# Nanobody design against a Mucilaginibacter response regulator

The nanobody covers a patch of helices and adjoining loops on a response regulator from Mucilaginibacter. The surface is largely nonpolar, with acidic residues at its margins.

Target sequence: MTKTMFKKILVVEDDRKTLSSLYTLLMQHGYEVQTLTEAEYIFQEVTAFNPHLILLGALSHGSNGAMICAALKSAPLTSKIPVISVLGSKQSLVKLYENADCSPDDFIMKPINAQVLLNKIEYRFIAN

Starting nanobody: EVQLVESGGGLVQAGGSLRLSCVASGIDISKHVMAWYRQPPGNERDWVATIWRSLLLYADSVKGRFTVSRDNAKNTLYLQMNSLEPEDTATYYCWDLNTGIWGQGTLVTVSS

Predicted starting complex, target first:
Amino acid sequence: MTKTMFKKILVVEDDRKTLSSLYTLLMQHGYEVQTLTEAEYIFQEVTAFNPHLILLGALSHGSNGAMICAALKSAPLTSKIPVISVLGSKQSLVKLYENADCSPDDFIMKPINAQVLLNKIEYRFIAN
Amino acid sequence: EVQLVESGGGLVQAGGSLRLSCVASGIDISKHVMAWYRQPPGNERDWVATIWRSLLLYADSVKGRFTVSRDNAKNTLYLQMNSLEPEDTATYYCWDLNTGIWGQGTLVTVSS
């Protein structure tokens, strides 16, 4: 039995094809996965699901994603949950750095390489 | 001790407006992730709105009708509710994500 059999991942992504691919990949690797297409609901979903890691894709499409990451890190109940930002553009990366309070634990650029993503996730679970 | 006390609920006709208040003590709401939730009669508690610094988030059912805000000098969170519908009938709760503390709620009844 591996540590991944008991780890919960929340995947936040508004592109349904990307979301479906991530869901399948992570489930095949033994994670319990919940999905969310509307990032505005993230605090409700985090408190209901209690994830051990968040893949935050909404950052690739707007400024609210960066502020959501910062808000998650500001609250003790959610600040310890690793956040990996999924970014679709260089402009999204710039917006991430423009918010001084936002510091995701890692990021990955689209198009997503499955093995790179799995390695980043495993690093967060093993290192803890 | 952290306390959140809601007020401003009541009976209002459809199409009307109400402003709810949540007075906080024991915390500085300007530094916390604060939210409004509501529980319709016989149903689960639903998220309504979140505020953190300039971040404002709304449930789809209330976008364009409700506005969350705060007055830091009064340590008070507000929910301005316009164009109220009978479906907005619920007990409204203030919630502090940082501490996990809930208020006791204020009842809003929207009549047709």

Structures and outcomes here are all computed, with no affinity measurements behind them. Numbering runs sequentially along each chain, without an antibody scheme. Each variant is built on and compared with the incumbent, the best design so far. Mutations are always in the nanobody.

## 1. L55I

L55, in CDR2, lies against the target's N64, M67 and I68. With isoleucine there, the design is predicted to bind far worse, and no reliable pose emerges. The two side chains are isomers, so the site probably discriminates by shape.

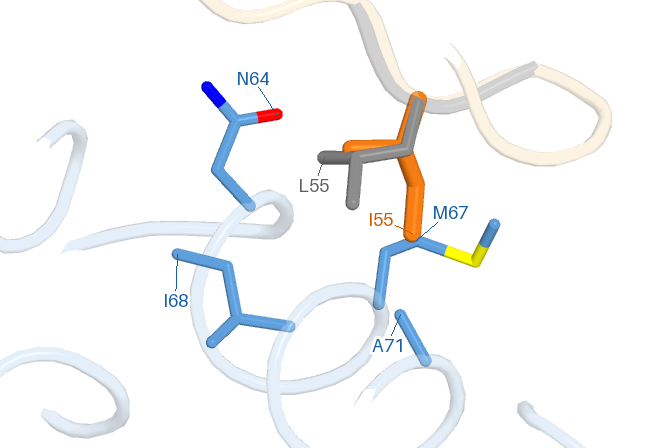
L55I laid onto the earlier pose near N64, M67, I68 and A71, with the old side chain gray, the new one orange and target residues blue. Only one of the repeated predictions is pictured each time, with dashes for its possible hydrogen bonds; the text goes by what most predictions agree on, which may be fewer bonds.

## 2. Y58A

Y58, in CDR2, only grazes the target's E40. The alanine variant ranks about level with the incumbent, which stays. A58 still brushes E40, while L55 loses touch with target N64. The ring appears dispensable.

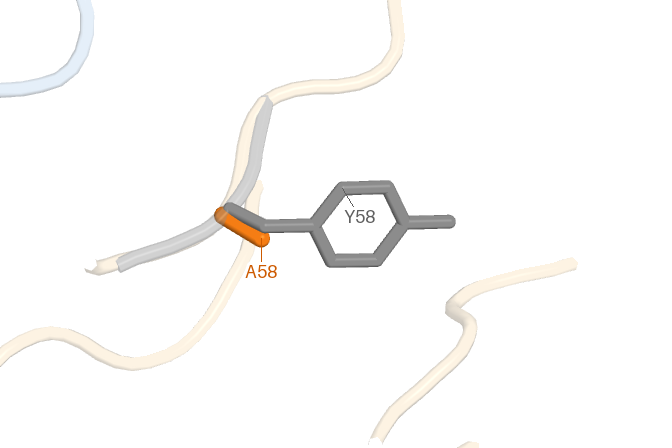
Y58A, with no target residue close enough to draw.

## 3. A59V

CDR2's A59 rests on the target's Y41. Valine is expected to help, and this variant becomes the incumbent. V59 keeps that contact, although the backbone hydrogen bond from nanobody D60 to Y41 disappears. A larger nonpolar side chain may cover the ring better.

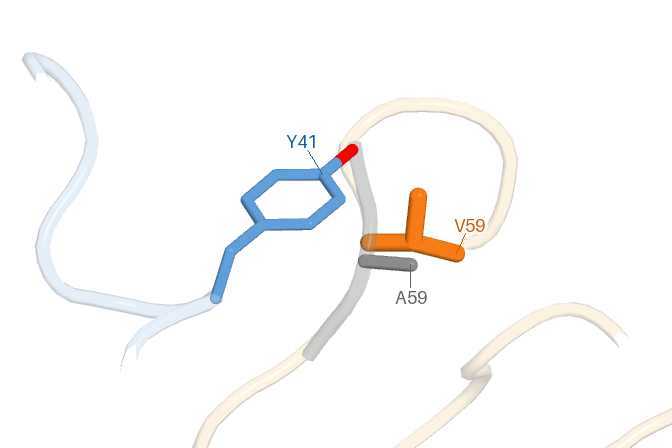
A59V beside target Y41.

## 4. L55D

Aspartate replaces the leucine that meets target N64, M67 and I68. The variant ranks far worse. D55 retains only M67, and L57 leaves target F43, while framework residues Y37 and R45 form hydrogen bonds to target Q44. A short, charged side chain likely fits this greasy site poorly, shifting the binder.

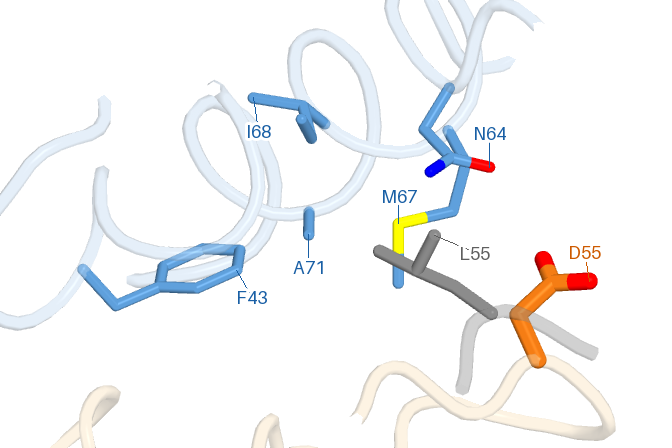
L55D with target F43, N64, M67, I68 and A71.

## 5. Y58N

Y58, at the fringe near target E40, becomes asparagine. Predicted binding is worse. N58 has no lasting contact with the target, but the tyrosine hardly had one and alanine was tolerated, so contacts do not explain the drop.

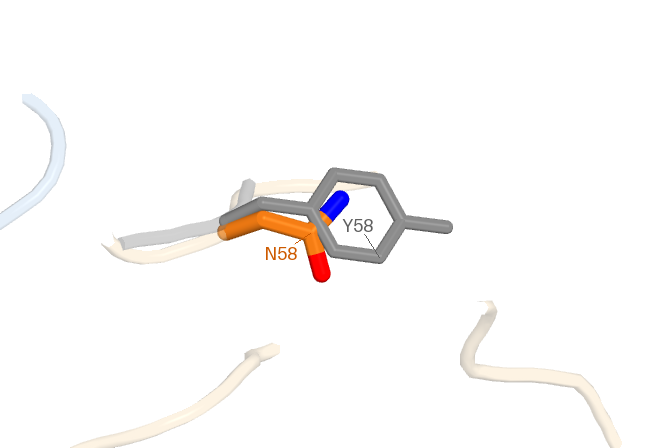
Y58N, with no target residue within drawing range.

## 6. N98L

In CDR3, N98 sits against the target's loop residues A75 and P76. Leucine is expected to hurt severely. The variant has no dependable pose to interpret, though asparagine's polarity or backbone preferences may matter here.

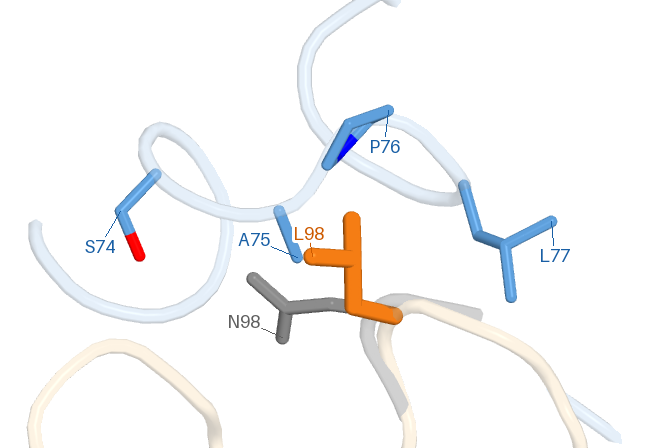
N98L near target S74, A75, P76 and L77.

## 7. L97F

The neighboring L97 touches target F43 and A75. The phenylalanine variant is predicted to bind better and takes over as incumbent, carrying A59V with it. F97 holds both contacts and also reaches T78, suggesting that the ring fills nonpolar space that leucine leaves open.

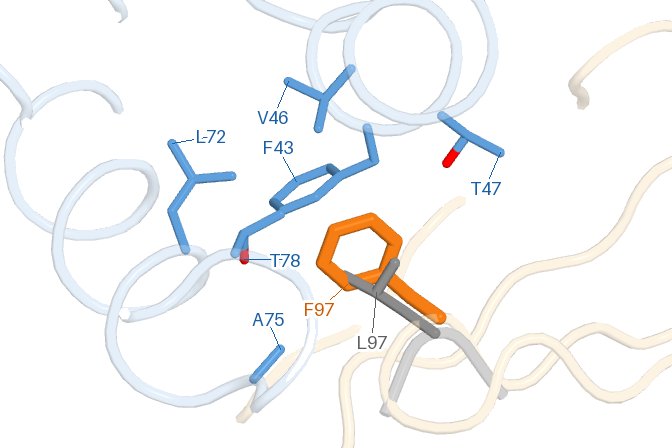
L97F among target F43, V46, T47, L72, A75 and T78.

## 8. V33I

V33, in CDR1, contacts target F43 and A71 in the incumbent. Isoleucine ranks better and is carried forward with A59V/L97F. I33 has the same partners, while F97 now reaches target L77 and K63 regains its starting salt bridge with target E40. The extra carbon plausibly tightens the fit while preserving valine's branching.

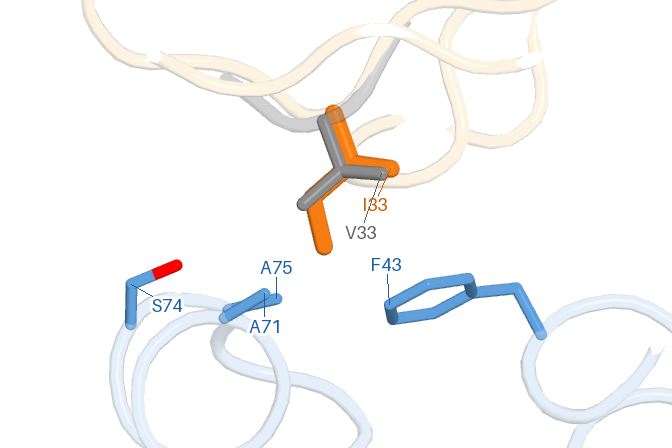
V33I with target F43, A71, S74 and A75.

## 9. S54V

CDR2's S54 makes only glancing contact with target M67. Valine leaves predicted binding essentially unchanged and is not adopted. V54 is just as peripheral, and F97 loses target L77. The added nonpolar surface seems to have little to rest on.

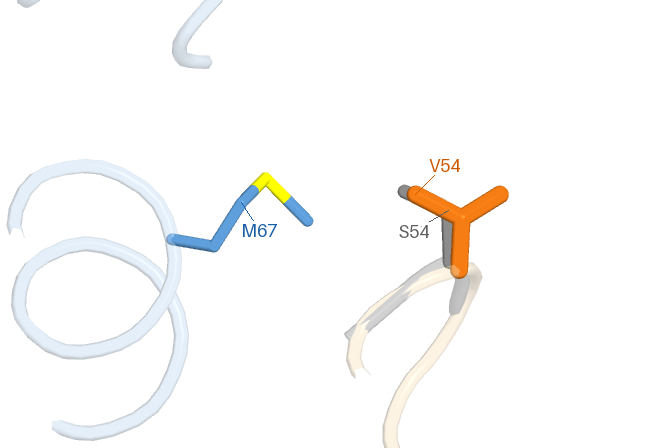
S54V near target M67.

## 10. I33M

Methionine replaces I33 against target F43 and A71. This design is predicted to bind much worse. M33 keeps both partners, but nanobody T50 loses F43. R53 picks up target M67 and D60 recovers its hydrogen bond to target Y41, without rescuing the result. The long, unbranched chain may disturb packing that compact valine and isoleucine support.

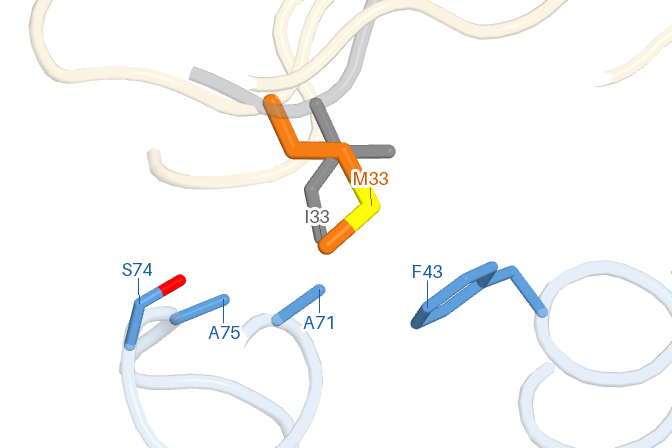
I33M with target F43, A71, S74 and A75.

## 11. L55S

Serine takes the place of L55 against target N64, M67 and I68. The ranking is far worse, and the binder finds no convincing pose. Serine is probably too small and polar to replace leucine's packing.

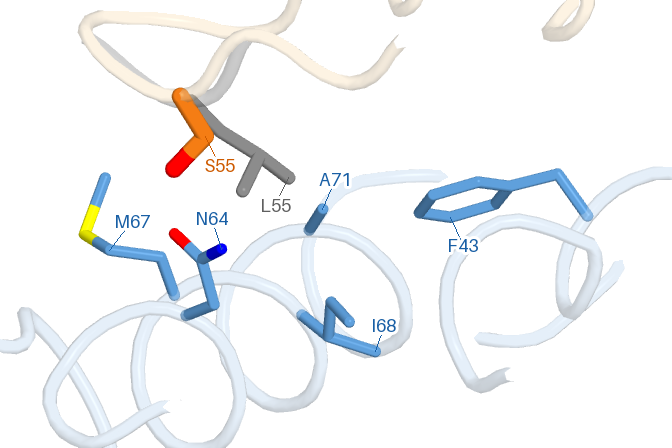
L55S laid onto the earlier pose near target F43, N64, M67, I68 and A71.

## 12. R53T

R53, in CDR2, forms a salt bridge with the target's D101. Changing it to threonine is expected to hurt. T53 merely skims M67, and losing the charge pair is the likely cost.

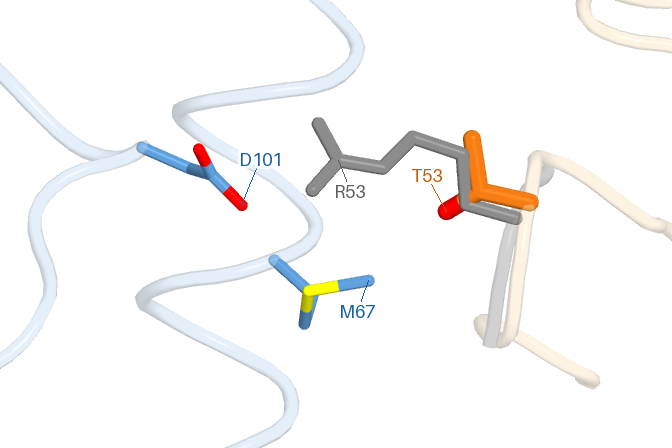
R53T with target M67 and D101.

## 13. L55I

Isoleucine is tried at position 55 again, now alongside V33I/A59V/L97F, where leucine still meets target N64, M67 and I68. It ranks far worse here too, again without a credible pose. With aspartate and serine also faring badly, the site appears to need both leucine's nonpolar character and its shape.

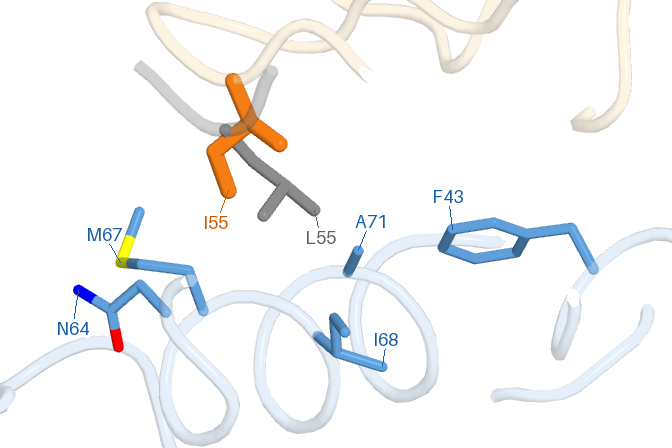
L55I near target F43, N64, M67, I68 and A71.

## 14. W52F

CDR2's W52 spans target M67, A70, A71 and S74, and hydrogen-bonds to S74. Phenylalanine makes little predicted difference, so the incumbent stands. F52 covers the same residues without the hydrogen bond. Meanwhile R53 touches M67, and N98 bonds to the S74 backbone but leaves target P76. Aromatic coverage may be what counts, or N98's new bond may compensate.

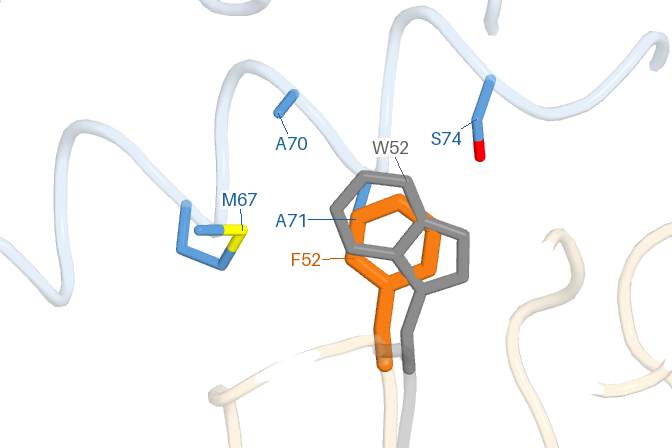
W52F against target M67, A70, A71 and S74.

## 15. N98F

N98, beside target A75 and P76, becomes phenylalanine. The variant ranks worse, even though F98 keeps both contacts and adds S74. Both nonpolar replacements do poorly, hinting that this edge favors a polar residue. Size alone is an unlikely cause, since leucine is smaller than phenylalanine and showed the steeper drop.

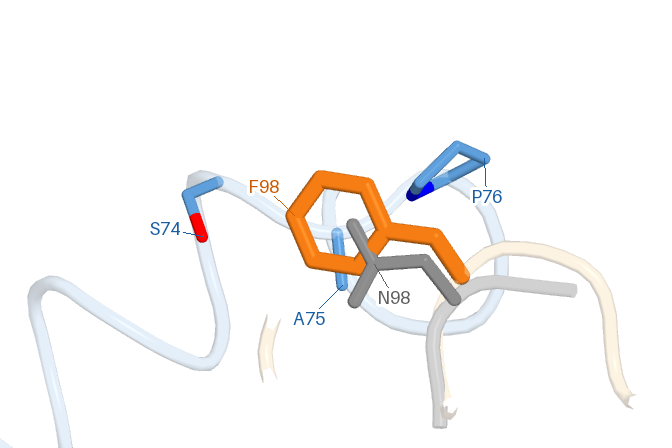
N98F beside target S74, A75 and P76.

## 16. F97Y

F97 nestles among target F43, A75, L77 and T78. With tyrosine, the design is predicted to bind worse. Y97 loses L77, and L55 loses target N64. The hydroxyl may be awkward to accommodate in this mostly nonpolar spot.

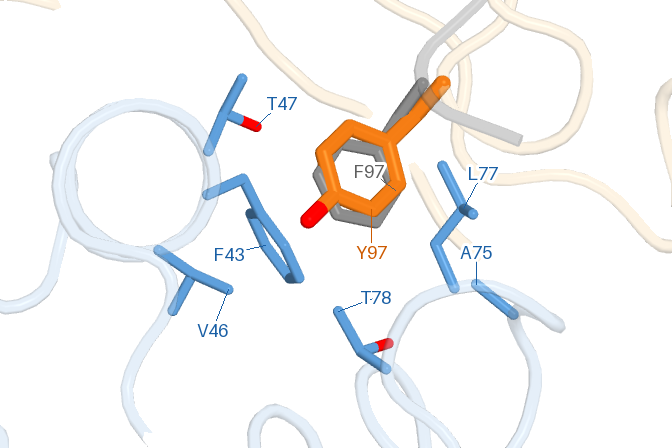
F97Y among target F43, V46, T47, A75, L77 and T78.

## 17. Y58R

Arginine replaces Y58, which just brushes target E40. The ranking hardly moves, and the incumbent is retained. R58 forms no persistent target contact, so a nearby acid is no guarantee of a salt bridge.

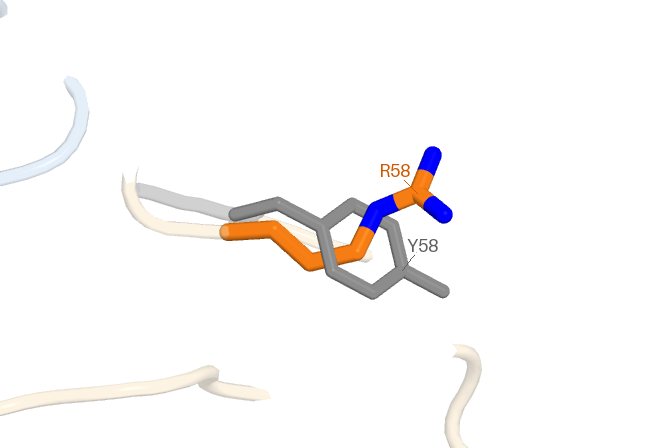
Y58R, with no target residue near enough to show.

## The resulting design

The best design is V33I/A59V/L97F. It ranks far better than the starting nanobody, and its interface is predicted with confidence.

Final sequence: EVQLVESGGGLVQAGGSLRLSCVASGIDISKHIMAWYRQPPGNERDWVATIWRSLLLYVDSVKGRFTVSRDNAKNTLYLQMNSLEPEDTATYYCWDFNTGIWGQGTLVTVSS

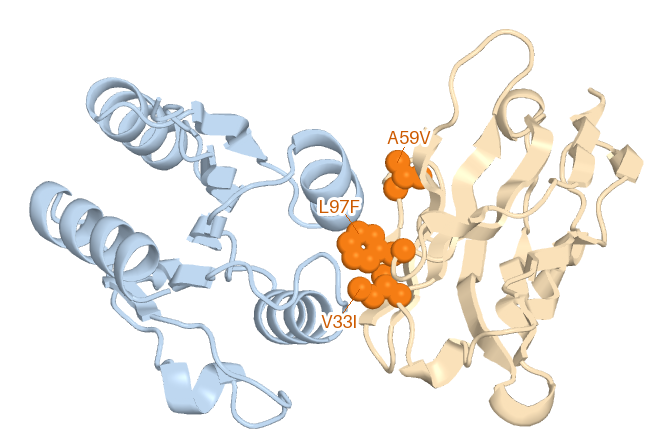
The final complex, with the target pale blue, the nanobody pale orange and side chains that differ from the start as orange spheres.

## What this target wants

The predictions favor closely fitted nonpolar side chains around target F43 and the helix face from N64 to S74. In the nanobody, that means a compact, branched isoleucine at 33, phenylalanine at 97, leucine at 55, and tryptophan or phenylalanine at 52. Valine is preferred to alanine at 59, although its contact with target Y41 is not a steady feature of the final model. Nanobody T50 and L57 also meet F43, and W47 covers target E40 and Y41, but these positions are untested.

At the margins, the predictions favor keeping R53 opposite target D101 and the polar N98 beside target A75 and P76. Nanobody K63 pairs with target E40, while D60 sits near the like-charged target E38; neither is varied here.

The changes expected to hurt most are isoleucine, aspartate or serine at 55, methionine at 33 and leucine at 98. Tyrosine at 97, phenylalanine at 98, threonine at 53 and asparagine at 58 are also disfavored, and no substitution tried at 54 or 58 brings a predicted gain.